Editing a minibinder against an Imm1 family immunity protein

The target, an Imm1 family immunity protein from Allokutzneria: MTINVAWQTRHTGAWTTTRVEIGDPADIPAMLQRLETEQGLDATAVHLDRPRIAPHDHPDHDLRFGVRRRDGGCVGAIFFADTAGSWVTLGEGPEEGPVYAEMEFPARCEVSLNQLEGALIEFLRTRQRPTTVDWQPIE

The starting minibinder, 66 residues long: MSDKELQFLAKFIAKSIYKDAFKSAEENDYDSEMEYVQIGDELKFKVYYSNDDKSIEIEFPYNLEQ

Here is the predicted structure of the unmutated complex.
Amino acid sequence: MTINVAWQTRHTGAWTTTRVEIGDPADIPAMLQRLETEQGLDATAVHLDRPRIAPHDHPDHDLRFGVRRRDGGCVGAIFFADTAGSWVTLGEGPEEGPVYAEMEFPARCEVSLNQLEGALIEFLRTRQRPTTVDWQPIE
Amino acid sequence: MSDKELQFLAKFIAKSIYKDAFKSAEENDYDSEMEYVQIGDELKFKVYYSNDDKSIEIEFPYNLEQ
Repeated sequence: MTINVAWQTRHTGAWTTTRVEIGDPADIPAMLQRLETEQGLDATAVHLDRPRIAPHDHPDHDLRFGVRRRDGGCVGAIFFADTAGSWVTLGEGPEEGPVYAEMEFPARCEVSLNQLEGALIEFLRTRQRPTTVDWQPIE
Repeated sequence: MSDKELQFLAKFIAKSIYKDAFKSAEENDYDSEMEYVQIGDELKFKVYYSNDDKSIEIEFPYNLEQ
């Protein structure tokens, strides 16, 4: 099982892309720490073991995520979409959605870093939308 | 392609286009910017972003190189 993770960072007024291929779930915590340290935006994960949509061979899913430092530690959120729908994580805060990857996530989208790690590990293992977090549907 | 796949791809393309146009405008600090956005191997879009008007215009592919 393998996921391709990518995010953007701003260097000297220009954007650069970081790409990481992950097959070992033990590499997910380090990836999230790197993403936070670099203040990376527009983080995406593509599962290479999911089907593609013909004729242009697009992934059949869209997983986007963010991590940020708050008082008392890091929090994050996941957006997930496939042909069945679109969802964002449901958690305790914030009252108004944060901006991750220059996308606005809705209010109450944030979960703990441990939950984010566990969800991405589950996605790697199962190819499916994680079940270890709560979700709110969006359109 | 099914209707559900098409709806998913349309949303994916729209999000990708908005994000690329926004980044290009911030990079260049321009009033407007044209950008090519490529999705997959063959789909290319022309995108115009106006920072002054806070608007994005998307031109669907013209004569994809086939």

The binder's first helix lay across strands and loops of the target. Its Glu5, Phe8 and Leu9 gathered around target Ile53, its Phe12 and Lys15 met target Asp62, and its later turns reached target Asp42, Glu102 and Trp15. All structures and binding changes described here were computed predictions, not experimental observations. Each candidate was made from the best design so far, called the baseline, and compared with it.

1. Carrying leucine in place of binder Glu5, the predicted complex appeared less stable than the baseline. Glutamate had rested against target Ile53, and with leucine the binder could not be placed reliably. A hydrophobic neighbour was apparently not reason enough to remove the charge.

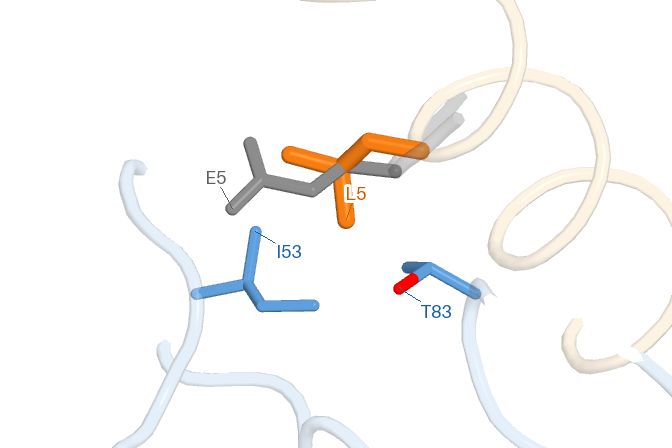
Leucine (orange) in place of binder Glu5 (gray), with target Ile53 and Thr83 (blue). Each close-up shows one of several predicted models, with close polar atoms joined by dashes; a bond that most other predictions lack is treated as absent in the text.

2. Histidine in place of binder Phe8 and lysine in place of Leu9 gave much looser predicted binding. Phe8 had nestled among target Ile53, Asp60, His61, Asp62, Ala81, Asp82 and Thr83, while Leu9 touched target Ile53 and His58. No dependable pose remained, perhaps because polar side chains suited this patch poorly, though neither edit was isolated.

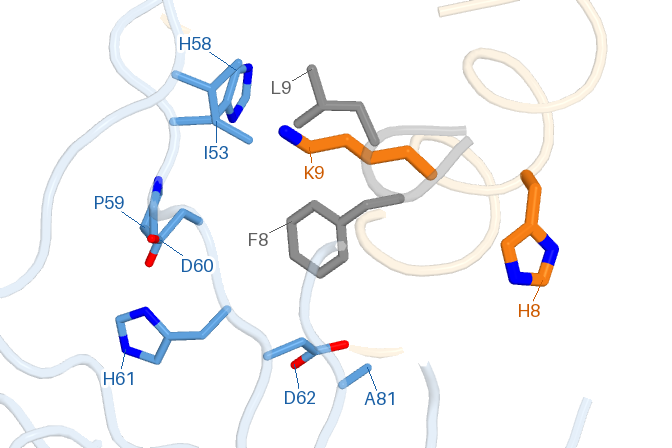
Histidine and lysine in place of binder Phe8 and Leu9, overlaid on the earlier pose near target Ile53, His58 and His61.

3. The candidate with arginine in place of binder Glu26 was predicted to bind about as well as the baseline. A like-charge pairing with target Glu102 became a salt bridge, but the edit was not kept. Water competes for charged groups, which may explain why the bridge added so little.

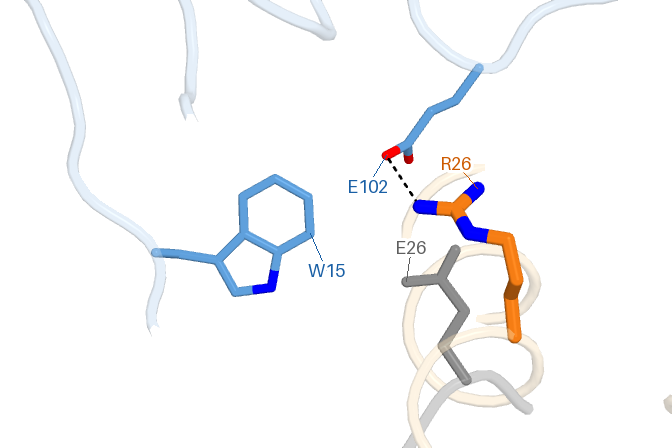
Arginine in place of binder Glu26, with the old binder overlaid on the new pose near target Trp15 and Glu102.

4. When isoleucine was put in place of binder Asp41, binding was expected to stay about the same. This loop residue lost its faint contact with target His56, and binder Lys15 left target Met103. Neither contact seemed essential, and the baseline stood.

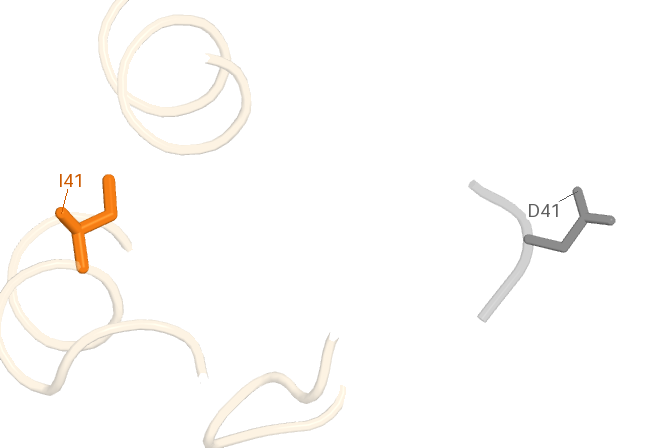
Isoleucine in place of binder Asp41, with no target residue close enough to draw.

5. Carrying serine in place of binder Phe8 and threonine in place of Ile39, the modelled complex appeared far less stable. Its arrangement became uncertain. Serine was probably too small to replace the ring, although Ile39, a strand residue without steady target contact, may have supported the binder's fold.

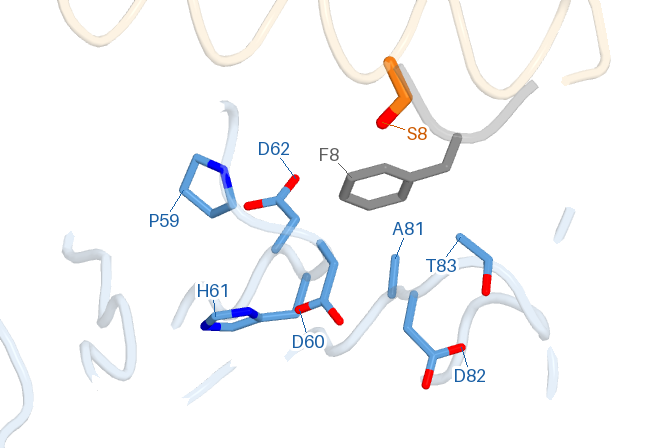
Serine in place of binder Phe8, overlaid on the earlier pose near target His61, Asp62 and Ala81.

6. Glycine in place of binder Asp41 made predicted binding much looser. Aspartate had only grazed target His56, so its contacts did not explain why no trustworthy pose emerged. Since isoleucine had been tolerated, glycine's flexibility was a likelier cause than the lost charge.

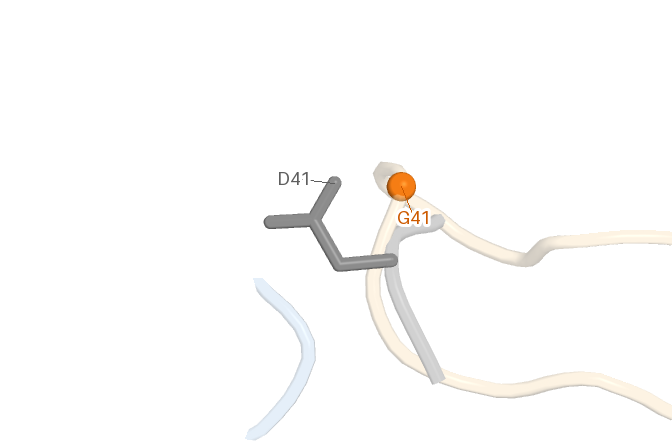
Glycine in place of binder Asp41, overlaid on the earlier pose with no target residue near enough to show.

7. The candidate with tyrosine in place of binder Lys4 and aspartate in place of Glu5 was predicted to bind far less avidly. Lys4 had brushed target Thr83 and Glu5 had leaned on target Ile53, but their replacements could not be located with confidence. The bulky ring could have been responsible, as could aspartate's shorter reach and poorer fit in helices.

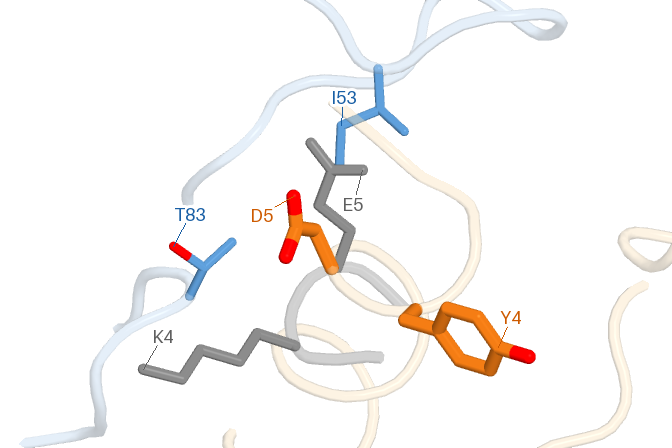
Tyrosine and aspartate in place of binder Lys4 and Glu5, with target Ile53 and Thr83.

8. When lysine was put in place of binder Phe12, predicted affinity held roughly steady. Lysine lay against target Asp62 as the ring had, without forming a salt bridge. The binder shifted, and its Lys15 lost contact with target Phe79 and Met103. The edit was not carried forward.

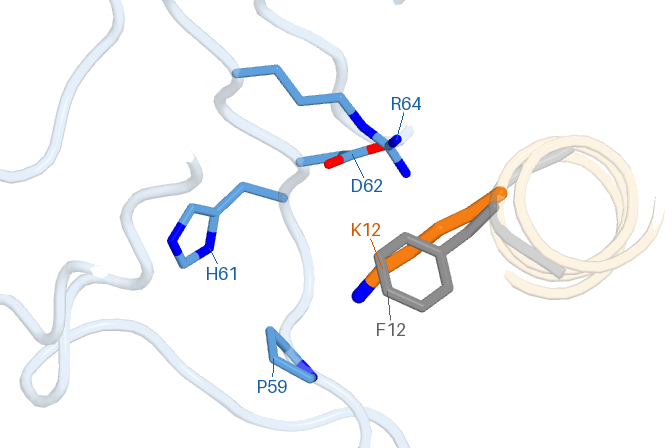
Lysine in place of binder Phe12, with target Pro59, His61, Asp62 and Arg64.

9. Carrying tyrosine in place of both Phe8 and Lys15 of the binder, the computed complex appeared far less stable. Lys15 had formed a salt bridge with target Asp62 and touched target Arg64, Phe79 and Met103. No clear pose survived, possibly because that charge was gone or because a hydroxyl crowded the space around binder position 8.

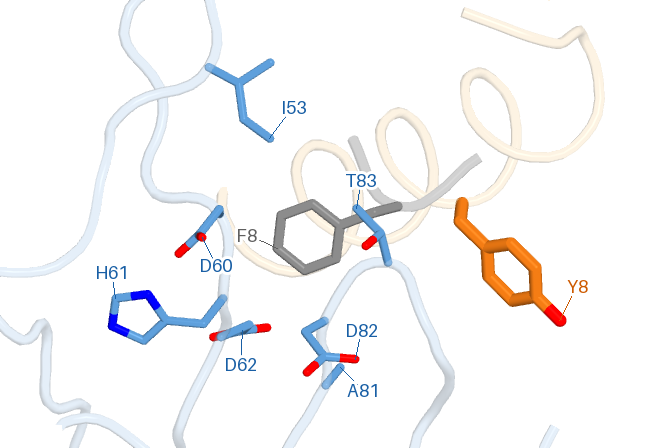
Tyrosine in place of binder Phe8, with target Ile53, His61, Asp62 and Ala81.

10. Methionine in place of binder Phe12 loosened predicted binding. The ring had rested on target Asp62, whereas methionine left the binder's placement unresolved. Lysine had been tolerated here, so losing the ring was not a sufficient explanation.

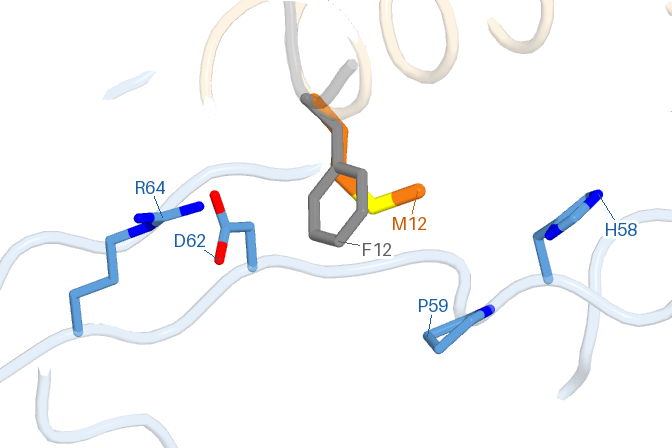
Methionine in place of binder Phe12, with target His58, Pro59, Asp62 and Arg64.

11. The candidate with glycine in place of binder Leu9 was expected to bind less avidly than the baseline. Leucine had covered target Ile53 and His58, and without it the binder found no convincing position. Glycine offers no side chain for packing and may also have weakened the helix.

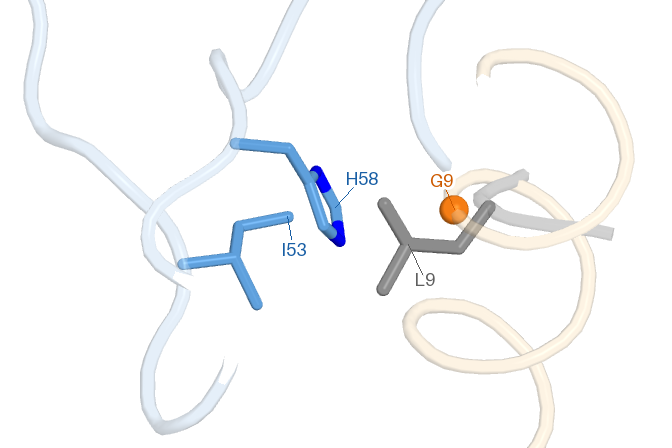
Glycine in place of binder Leu9, with target Ile53 and His58.

12. When glycine was put in place of binder Phe8, binding was predicted to weaken sharply. The ring that had fitted among target Ile53, His61, Ala81 and their neighbours was gone, as was any reliable pose. This single edit showed that position 8 mattered in itself, probably through packing, though helix stability may also have suffered.

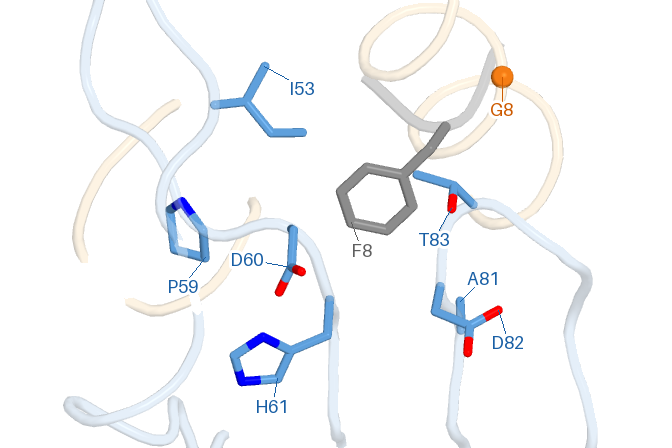
Glycine in place of binder Phe8, with target Ile53, His61, Ala81 and Thr83.

13. Carrying tyrosine in place of binder Phe8 and aspartate in place of Glu26, the predicted complex appeared less stable. The new contacts were too uncertain to read. One edit added a hydroxyl to a closely surrounded ring, and the other shortened the acid that had faced target Glu102. Either could have contributed, and the starting design remained the baseline.

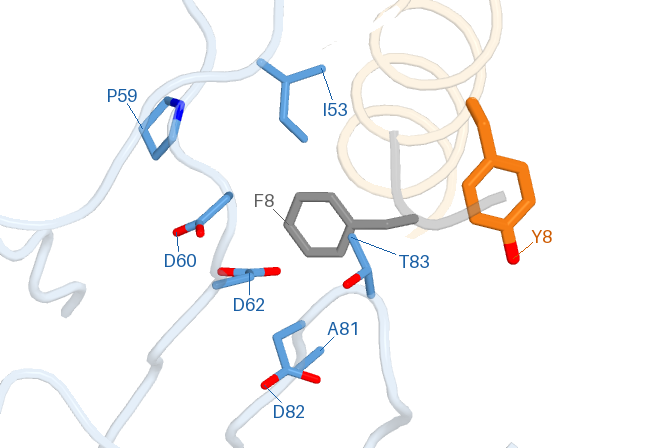
Tyrosine in place of binder Phe8, overlaid on the earlier pose near target Ile53, Asp62 and Ala81.

14. Tyrosine in place of binder Phe12 and threonine in place of Ser50 gave much tighter predicted binding, and both entered the baseline. Tyrosine kept the contact with target Asp62 and also reached target Pro59. Binder Phe22 and Glu26 settled against target Trp15, while binder Lys15 left target Met103. Aromatic rings pack well on proline, and strand position 50 had no steady target contact before or after. Tyrosine was thus the more plausible contributor, but the edits were not tested separately.

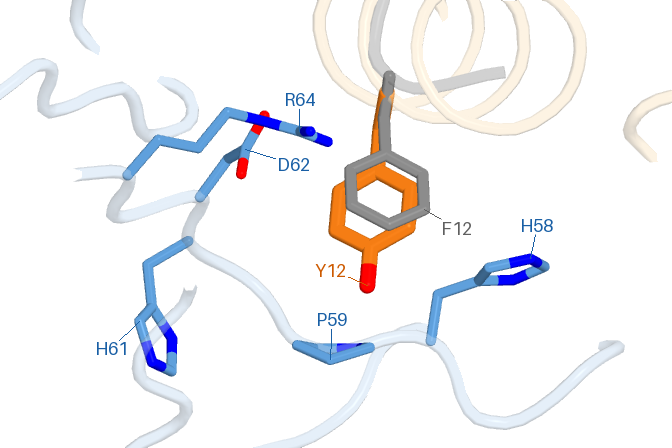
Tyrosine in place of binder Phe12, with target His58, Pro59, His61, Asp62 and Arg64.

15. The candidate with aspartate in place of binder Pro61 was predicted to bind more avidly, and it became the baseline. Neither residue held a steady contact with the target, but neighbouring binder Tyr62 gained a hydrogen bond to target His58. Removing proline's backbone constraint may have let this strand settle into a better position.

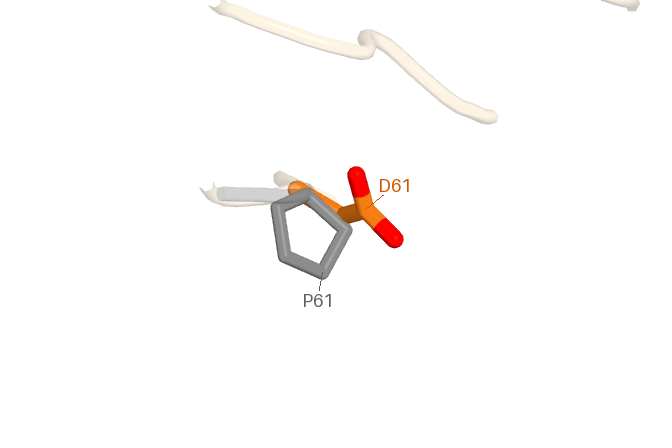
Aspartate in place of binder Pro61, with no target residue close enough to draw.

16. When tyrosine was put in place of binder Leu9, binding was expected to weaken greatly. Tyrosine still touched target Ile53 and His58 and added target Pro55, while binder Lys19 gained a salt bridge with target Asp42. However, binder Gln66 lost a backbone hydrogen bond to target His56. The larger ring may have displaced the binder's tail, and leucine was retained.

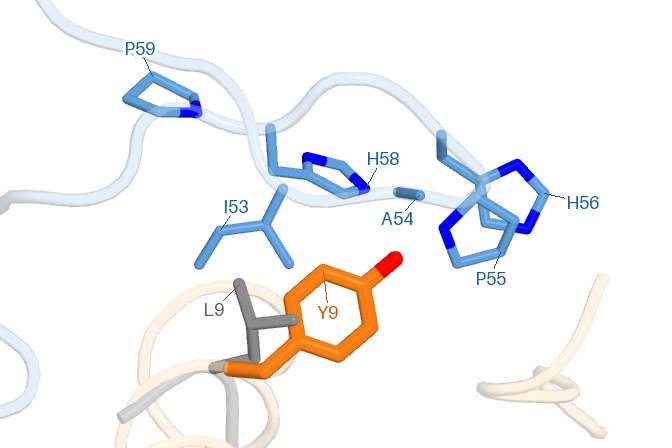
Tyrosine in place of binder Leu9, with target Ile53, Pro55, His56 and His58.

17. Carrying leucine in place of binder Lys23, the modelled complex appeared more stable, and the edit was kept. Leucine gave up the hydrogen bond that lysine had by then formed with target Gln8, but preserved the packing on target Gln8 and Trp15 and the backbone hydrogen bond to Trp15. Binder Tyr18 met target Glu102, and binder Lys19 gained hydrogen bonds to target Gln8 and the backbone of target Asp42. Meanwhile, binder Phe22 left target Trp15, and binder Glu26 lost a salt bridge with target Arg10. A nonpolar side chain beside the tryptophan, together with the new bonds, presumably outweighed these losses.

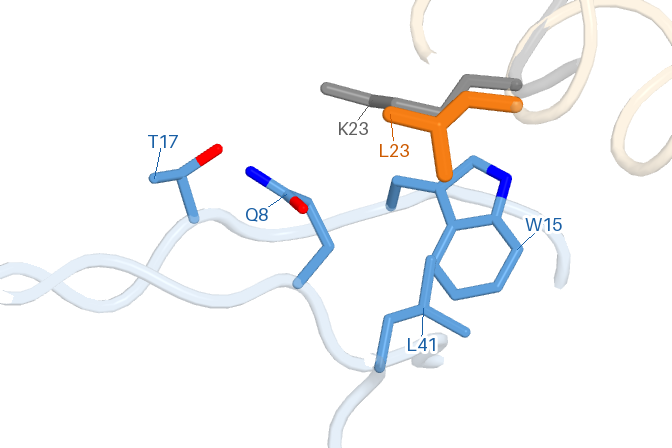
Leucine in place of binder Lys23, with target Gln8, Trp15, Thr17 and Leu41.

18. Histidine in place of binder Lys11 left predicted binding looser than the baseline. Lysine had just reached target Glu139, whereas histidine had no lasting partner, and binder Lys19 lost its hydrogen bond to the backbone of target Asp42. A long, positive side chain may have suited this acidic edge better.

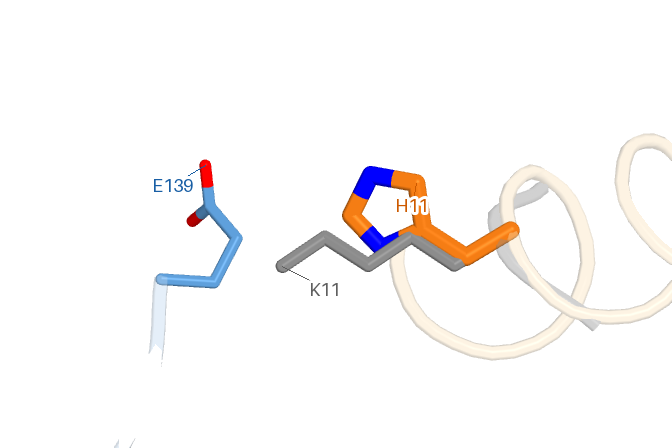
Histidine in place of binder Lys11, with target Glu139.

19. The candidate with arginine in place of binder Glu27 was predicted to bind far less avidly. Glutamate had lain against target Ala14 and Trp15 and hydrogen-bonded to the latter's backbone, while arginine only skimmed target Arg10, Gly13 and Trp15. Binder Tyr12, Ile13 and Tyr18 also lost their respective contacts with target Pro59, His58 and Glu102. Arginine's side chain cannot replace a hydrogen-bond acceptor and may have been repelled by target Arg10, unsettling the helix along the site.

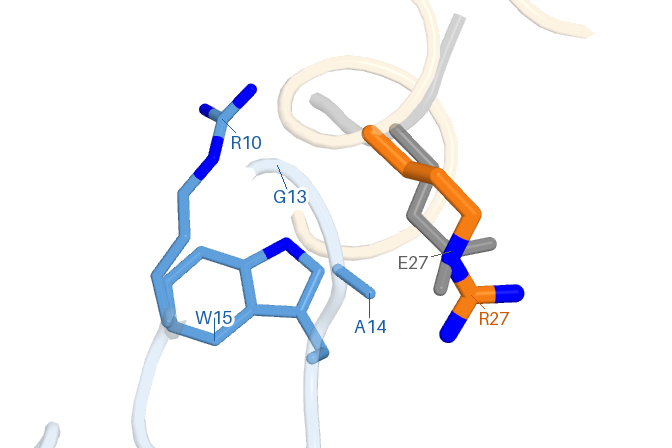
Arginine in place of binder Glu27, with target Arg10, Gly13, Ala14 and Trp15.

The best design overall was candidate 17: MSDKELQFLAKYIAKSIYKDAFLSAEENDYDSEMEYVQIGDELKFKVYYTNDDKSIEIEFDYNLEQ

It carried tyrosine in place of Phe12, leucine in place of Lys23, threonine in place of Ser50 and aspartate in place of Pro61. Its predicted binding was far better than that of the starting design, and its interface was modelled with confidence.

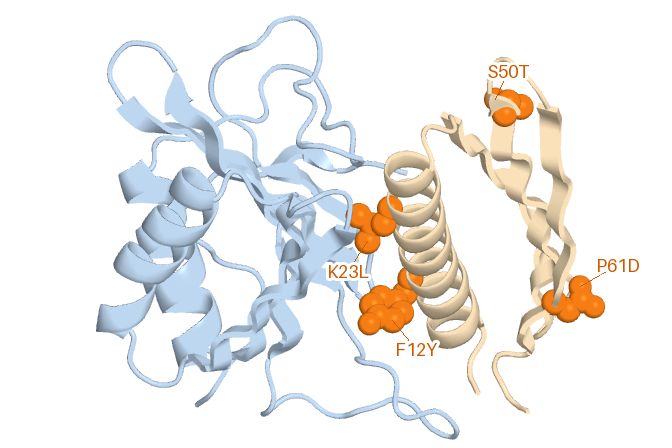
The final complex, with the target pale blue, the binder pale orange and the side chains that differ from the start as orange spheres.

The predictions favored a binder helix anchored by phenylalanine at position 8, with Leu9 against target Ile53 and His58 and binder Glu5 alongside. Farther along the binder, they favored lysine at 11, nonpolar leucine at 23 beside target Trp15, and glutamate at 27 to accept a hydrogen bond from the target backbone. Binder Tyr12, against target Pro59 and Asp62, was favored in company with Thr50. Binder Lys15 and Lys19 supplied packing and hydrogen bonds respectively, though neither was edited alone. Outside the helix, aspartate was preferred to proline at binder position 61, next to where binder Tyr62 and Asn63 bonded to target His58 and His56.

The predictions disfavored glycine at binder positions 8, 9 and 41, leucine at 5, tyrosine at 9, histidine at 11, methionine at 12 and arginine at 27. Every candidate that replaced binder Phe8 fared worse, and neither a new salt bridge nor a larger side chain was enough by itself to ensure better predicted binding.